Designing a nanobody against Vibrio HxsD

The starting design is a 121-residue nanobody that sits across helices and an adjoining loop of HxsD, a His-Xaa-Ser system protein from Vibrio. All structures and binding outcomes here are computed, not measured.

Target sequence, possibly one domain of the protein: MCICNEEVEFDSRIFSKEAVLKACYDAALLATYEVRMTDGQIIVTFSPKSRDIASSDICDQIKTSVIDYQLREKIFEQTHNLKETLVKAALNEAGIK

Starting design: QVQLQESGGGVVGPGGSLRLACAFSGRTFDIINVAWFRQTPGEERDFVAAIFMRTGKASYGDFVEGRFTITRDNAKNTVNLQMNFLKPEDTADYYCAAALRGSSSSNNVYWGQGTQVTVSS

Predicted complex (target, then binder):
Amino acid sequence: MCICNEEVEFDSRIFSKEAVLKACYDAALLATYEVRMTDGQIIVTFSPKSRDIASSDICDQIKTSVIDYQLREKIFEQTHNLKETLVKAALNEAGIK
Amino acid sequence: QVQLQESGGGVVGPGGSLRLACAFSGRTFDIINVAWFRQTPGEERDFVAAIFMRTGKASYGDFVEGRFTITRDNAKNTVNLQMNFLKPEDTADYYCAAALRGSSSSNNVYWGQGTQVTVSS
Repeated sequence: MCICNEEVEFDSRIFSKEAVLKACYDAALLATYEVRMTDGQIIVTFSPKSRDIASSDICDQIKTSVIDYQLREKIFEQTHNLKETLVKAALNEAGIK
Repeated sequence: QVQLQESGGGVVGPGGSLRLACAFSGRTFDIINVAWFRQTPGEERDFVAAIFMRTGKASYGDFVEGRFTITRDNAKNTVNLQMNFLKPEDTADYYCAAALRGSSSSNNVYWGQGTQVTVSS
């Protein structure tokens, strides 16, 4: 019996392609994967590397990783804007444009 | 980063047992999967066993046939592979690998140097 492909979908309005790709890289030790974009969805198709690896465990790991990476992106965006403002202020005080 | 070091390889007769260990150092909190692979010269690496570090669940390659057991020891930062009823076909270099969460690099998988297992009559 072949290992069948499994699918998980992410709303591209909520999750970035980059967060999904990073989560897939995390899973690459235990699964092969393919990522597609269609109709506002990011679709991950994956196949476990062994028949004894439960697809649900890989799916759970991917979902958890996507959420984590998306949260990190949001935190980075918020702190980057603050850092940029502070760098600009410091450069202005030193007379450097 | 994480560093992996395998140990426990050696020479054993058919039907014998060996216990491999994979010791981690570095960002061990971020390890999400650990797996063992094996390789004979001129061939690709074969999947032997894996453990999901969050749940403790284990999976095994078809050829294992219930003879091997993968376990984790969080206190020692190790993952072990107990190999029983060894056959000459199990002769290979055995590698552990770990996948880490949260890396921004394109390579989230780290490999050990390998340990040789030889089963000879």

Numbering runs sequentially along each chain, not by an antibody scheme. The binder's Ala35, Phe37, Ala97, Ala99 and Val109 gather around target Leu29, while its Phe52 lies against target Leu30, Ile53, Asp57 and Ile58. Binder Lys57, Asp62 and Arg101 form salt bridges with target Asp57, Arg51 and Asp68, respectively. Each variant is built from, and compared with, the best design so far, called the parent sequence.

Q: How would I32H change the binder's engagement with the target?

A: It greatly weakens predicted engagement. Ile32, in CDR1, rests against target Asp26, and the variant has no reliable pose. Histidine's flat, polar ring may fit poorly where a branched hydrocarbon sits.

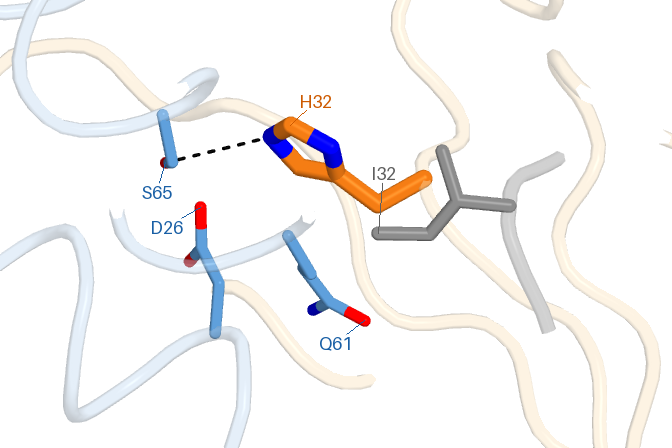
I32H near target Asp26 and Gln61, with the old side chain gray, the new one orange and target residues blue. Here and below, any dashes link polar atoms that lie close in one sampled model; a bond that most other predictions lack is treated as absent in the text.

Q: Do F52L, A97G and R101M make this a weaker binder?

A: Yes, it is predicted to be far weaker. The edits shrink CDR2's aromatic contact, remove a CDR3 methyl group from target Leu29 and take away the charge paired with target Asp68. No dependable pose emerges, and the blame cannot be divided.

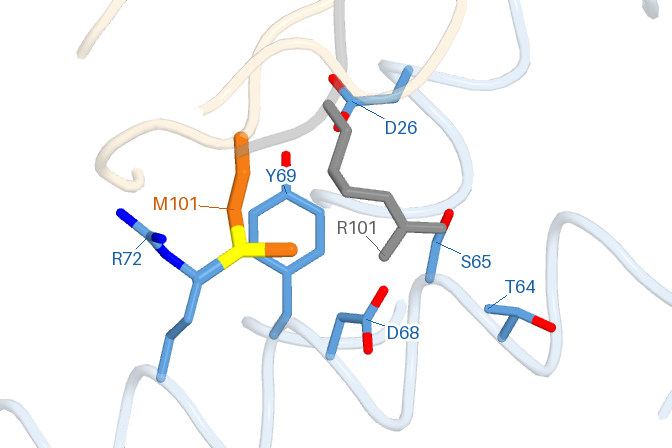
R101M near target Asp68, Tyr69 and Arg72.

Q: How does the variant with R101D and S103G stack up against the parent sequence?

A: It falls behind in predicted binding. Binder Ser103 has no steady contact to lose, whereas Arg101 pairs with target Asp68. Repulsion between two aspartates is plausible, though the new pose is uncertain.

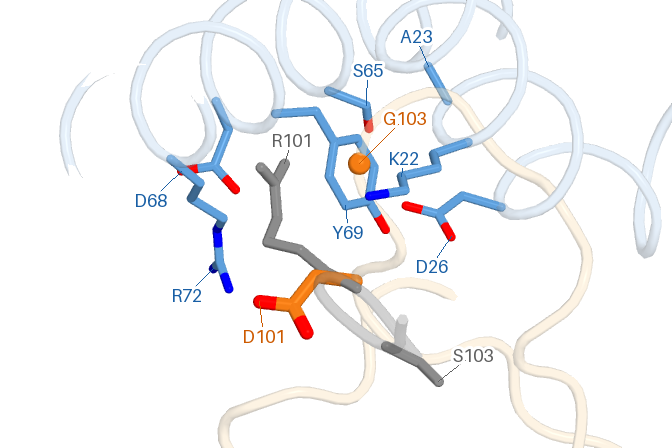
R101D and S103G, laid onto the parent's pose, near target Asp68 and Arg72.

Q: Do N33S and A50V raise, lower or preserve binding?

A: They lower predicted binding sharply. Binder Asn33 touches target Leu30 and hydrogen bonds to target Gln61, while binder Ala50 grazes the same leucine. Serine may be too short or valine too bulky, but no trustworthy pose settles it.

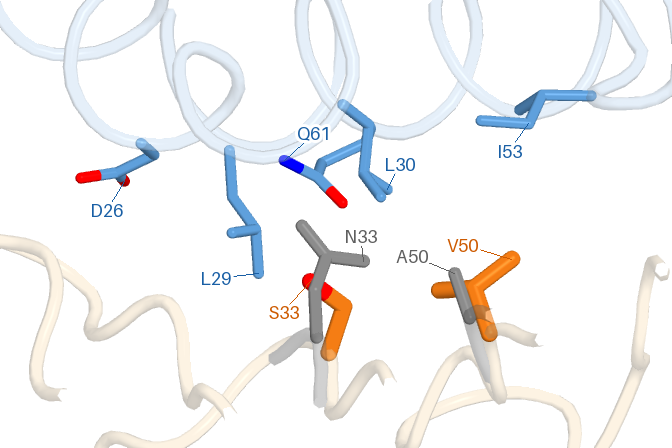
N33S and A50V near target Leu30 and Gln61.

Q: How would N33P and S59R change engagement?

A: Modelled engagement is much weaker. Proline lacks the amide that bonds to target Gln61, and arginine may crowd the spot where binder Ser59 bonds to the backbone of target Asp52. Both are inferences, since the variant cannot be placed reliably.

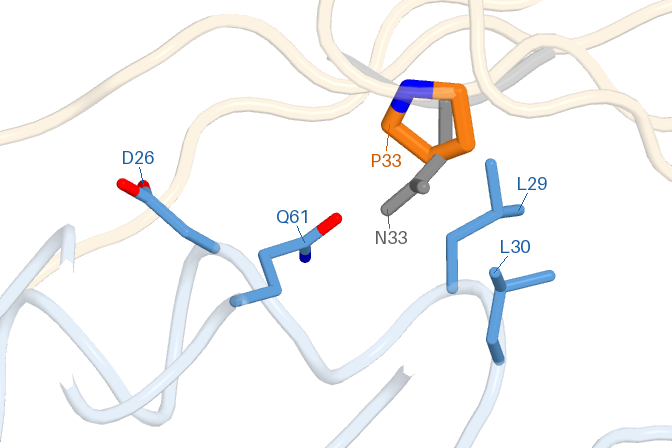
N33P, laid onto the parent's pose, near target Leu30 and Gln61.

Q: Does R101Q make this a weaker binder?

A: No, predicted binding is about unchanged. Glutamine replaces the salt bridge to target Asp68 with a hydrogen bond and leans on target Tyr69, so a positive charge seems dispensable here. The parent sequence stays.

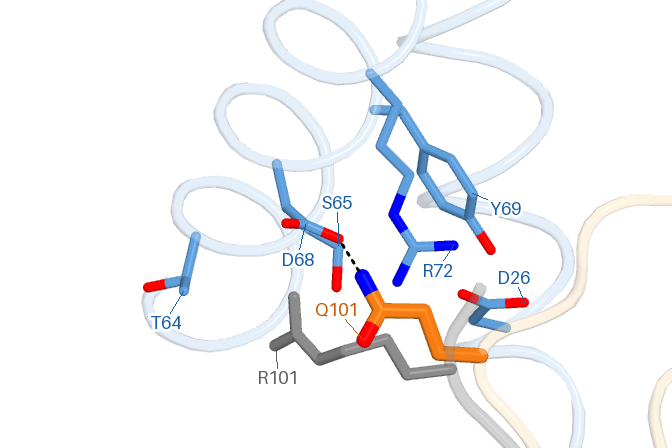
R101Q near target Asp68 and Tyr69.

Q: How does the variant with R101K and G102A compare with the parent sequence?

A: It is roughly level in predicted binding and is not kept. Lysine retains the bridge to target Asp68 but lies near the like-charged target Arg72. Alanine touches target Tyr25, and its backbone bonds to target Asp26 instead of Tyr69. Elsewhere, binder Asp62 loses its salt bridge, so gains and losses may cancel.

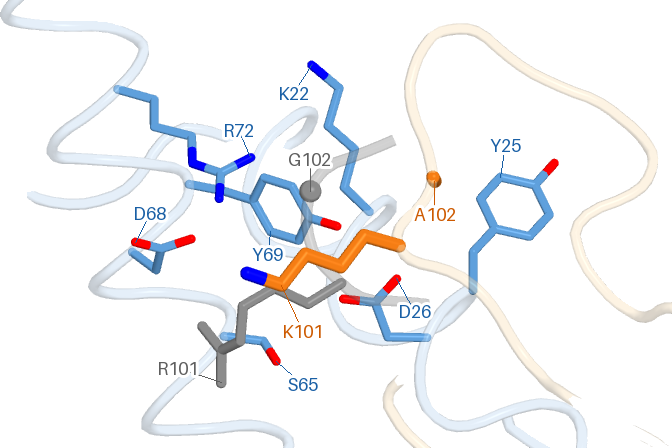
R101K and G102A near target Tyr25, Asp26, Asp68 and Arg72.

Q: Do I32Y and F52H raise, lower or preserve binding?

A: They greatly lower computed binding. Tyrosine adds bulk beside target Asp26, and histidine offers a smaller, more polar ring to target Leu30, Ile53 and Ile58. Either could spoil the fit, and the pose is unresolved.

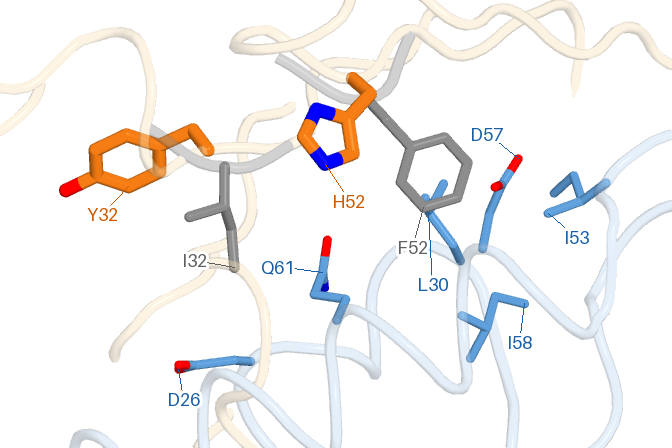
I32Y and F52H, laid onto the parent's pose, near target Asp26, Leu30 and Ile53.

Q: How would S103Y change engagement?

A: It strengthens predicted engagement. This CDR3 serine has no steady partner, but tyrosine lies against target Arg72 and hydrogen bonds to it. The longer, aromatic side chain apparently more than offsets the loss of binder Arg101's salt bridge. S103Y joins the parent sequence.

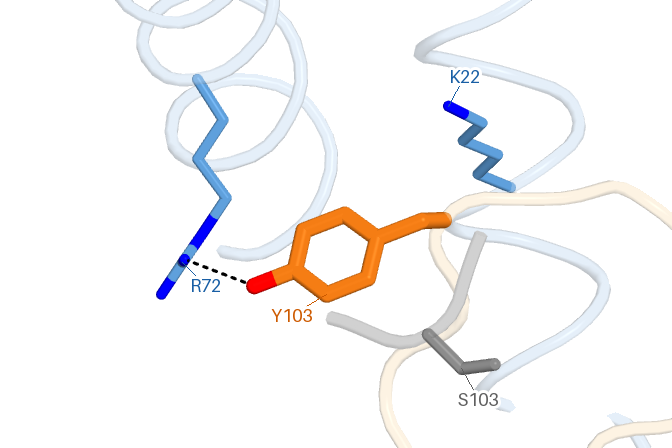
S103Y near target Lys22 and Arg72.

Q: Does V109G make this a weaker binder?

A: No, expected binding is about the same. Binder positions 109 and 37 both lose touch with target Leu29, and binder Asn108 loses its bond to target Asp26, while framework Phe47 gains target Asp52. The contacts do not explain this tolerance. The edit is not kept.

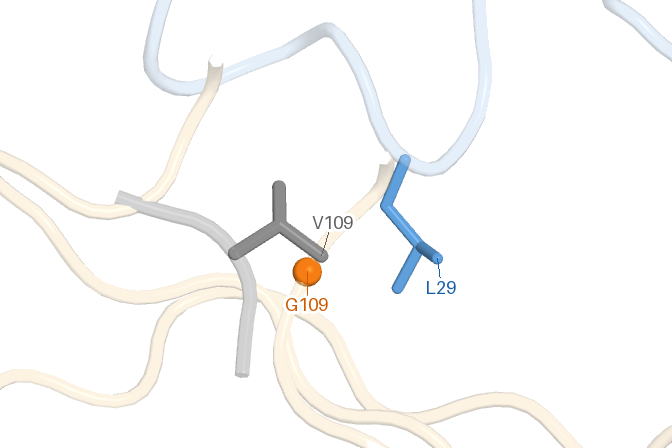
V109G near target Leu29.

Q: How does the variant with R54N, G102E and S106P stack up?

A: It trails the parent sequence in predicted binding. In the parent, CDR2's Arg54 touches target Thr64 and pairs with target Asp68, and asparagine does neither. Binder Glu102 keeps a backbone bond to target Tyr69 but loses one to target Asp26, perhaps through repulsion. Binder Pro106 gains a backbone bond to target Tyr25, apparently too little to compensate.

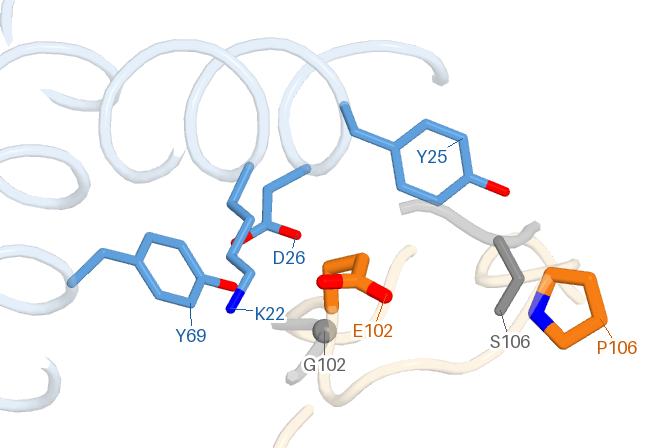
G102E and S106P near target Tyr25, Asp26 and Tyr69.

Q: Do Y103S and N108S raise, lower or preserve binding?

A: They lower predicted binding steeply. Y103S gives up the contacts with target Arg72. N108S trades packing against target Tyr25 and a bond to target Asp26 for a bond to that tyrosine's backbone. Both shortened side chains may contribute.

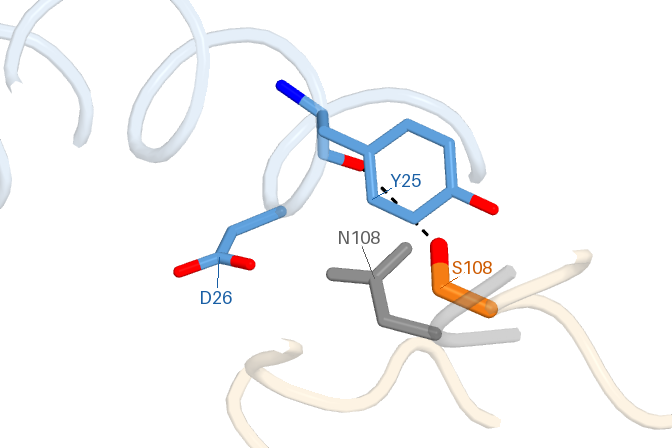
N108S near target Tyr25 and Asp26.

Q: How would R54I and G102F change engagement?

A: They strengthen modelled engagement. Isoleucine still touches target Thr64, and the bridge to target Asp68 passes to binder Arg101. Phenylalanine keeps both of glycine's backbone bonds and adds packing against target Lys22 and Tyr25. The added surface plausibly helps, though neither edit is tested alone. Both are carried forward.

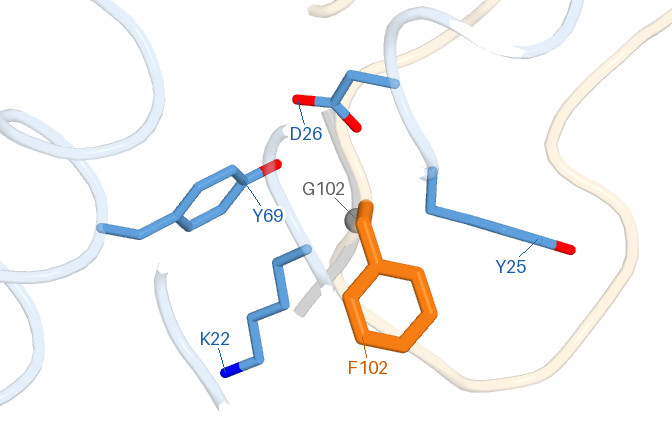
G102F near target Lys22, Tyr25, Asp26 and Tyr69.

Q: Do F52Y and S59Y make this a weaker binder?

A: No, it is predicted to be stronger. The pose shifts, and binder Tyr59 covers target Leu30, Ile53 and Asp57, hydrogen bonding to the last, where serine makes only glancing contact. Binder Tyr52 keeps just target Gln61, so position 59 seems to inherit the job of covering the hydrophobic patch. Both edits enter the parent sequence.

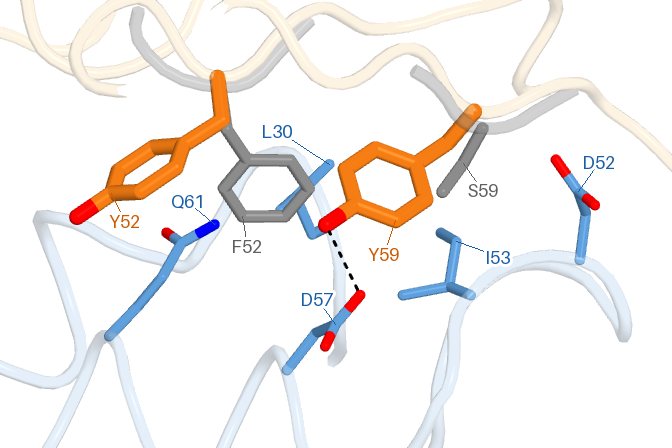
F52Y and S59Y, with the old binder laid onto the new pose, near target Leu30, Ile53, Asp57 and Gln61.

Q: How does the variant with Y52L and N108Y compare with the parent sequence?

A: It is far behind in predicted binding. Leucine removes the ring beside target Gln61, and tyrosine may be too large where binder Asn108 meets target Tyr25 and Asp26. Without a credible pose, the cause stays open.

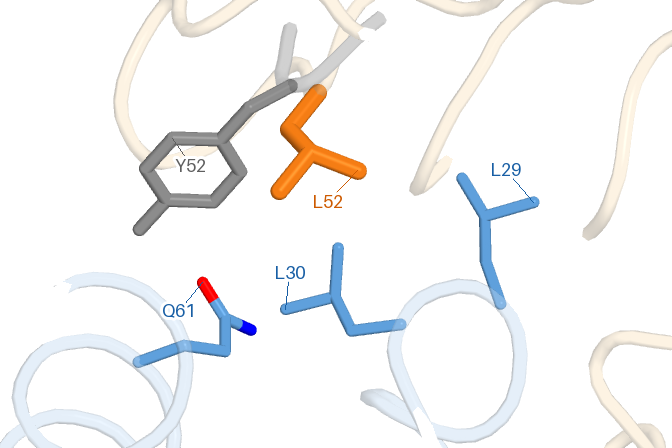
Y52L near target Leu30 and Gln61.

Q: Do N33R and S105T raise, lower or preserve binding?

A: They lower expected binding greatly. Binder Arg33 still reaches target Leu30 and Gln61 and adds Leu29, but loses asparagine's bond to the backbone of target Asp26. Binder Tyr52 also leaves target Gln61. Position 105 has no steady contact either way, so crowding by arginine is the likelier, though unproven, cause.

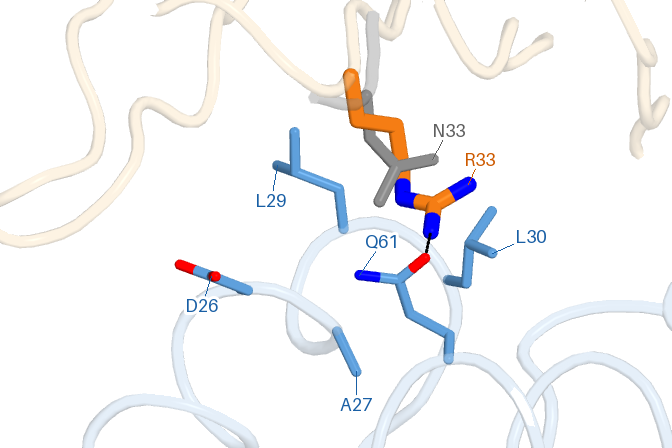
N33R near target Asp26, Leu29, Leu30 and Gln61.

Q: How would I54R, Y103V and V109I change engagement?

A: They strengthen predicted engagement, and all are kept. Binder Ile109 settles against target Leu29, which valine only brushes, and the restored Arg54 grazes target Thr64. Binder Tyr103 has no steady contact in this parent, so replacing it probably costs little. Binder Ala50 and Ala99 also gain contacts, suggesting a snugger fit overall.

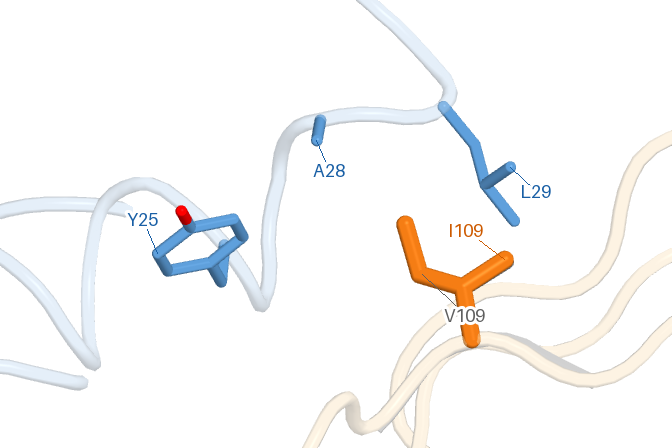
V109I near target Tyr25, Ala28 and Leu29.

Q: Does Y59I make this a weaker binder?

A: Yes, it is predicted to be much weaker. Isoleucine cannot make tyrosine's hydrogen bond to target Asp57 and probably cannot span target Leu30 and Ile53. No reliable pose remains, suggesting that hydrophobicity alone is not enough here.

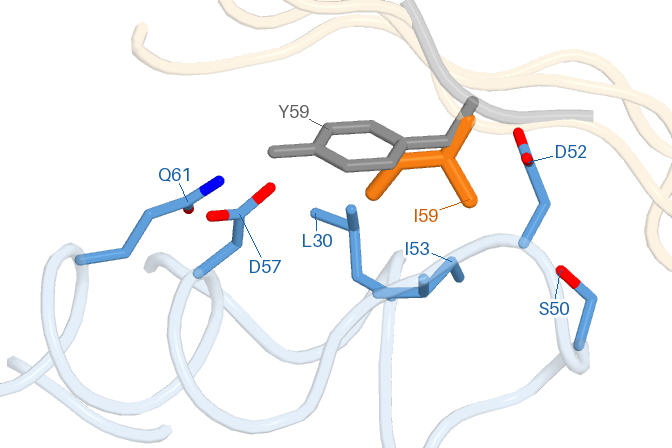
Y59I, laid onto the parent's pose, near target Leu30, Ile53 and Asp57.

The best design carries F52Y, S59Y, G102F, S103V and V109I, with position 54 back to arginine. It has a confidently modelled interface and is predicted to bind far better than the start.

Final design: QVQLQESGGGVVGPGGSLRLACAFSGRTFDIINVAWFRQTPGEERDFVAAIYMRTGKAYYGDFVEGRFTITRDNAKNTVNLQMNFLKPEDTADYYCAAALRFVSSSNNIYWGQGTQVTVSS

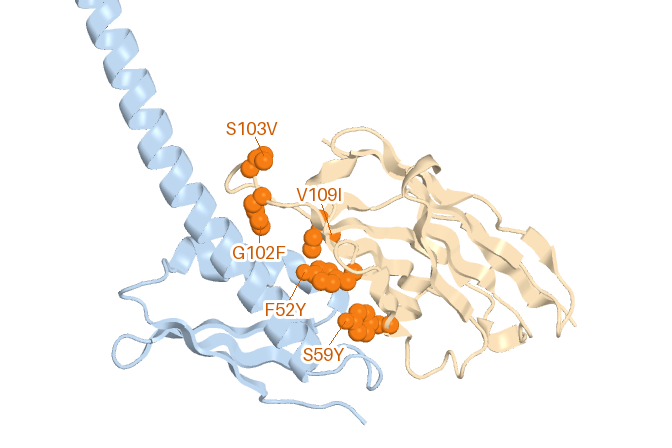
The final complex, with the target pale blue, the binder pale orange and side chains that differ from the start as orange spheres.

The predictions favor a binder that surrounds target Leu29 with nonpolar side chains, here Ala35, Phe37, Ala97, Ala99 and Ile109, and covers target Leu30 and Ile53 with an aromatic ring. Binder Tyr59 supplies that ring and also bonds to target Asp57. The best design also sets Phe102 against target Lys22, Tyr25 and Tyr69, and holds the target loop around Ser50 and Arg51 with framework Phe47, Tyr60 and Asp62.

In the binder, the predictions favor keeping Ile32, phenylalanine or tyrosine at 52, and compact, hydrogen-bonding asparagines at 33 and 108, although the evidence for the last three positions comes from combined edits. Position 101 accepts arginine, lysine or glutamine, all long and polar. The predictions disfavor losing the tyrosine at 59 and, more tentatively, placing acidic side chains at 101 or 102, near target Asp68 and Asp26.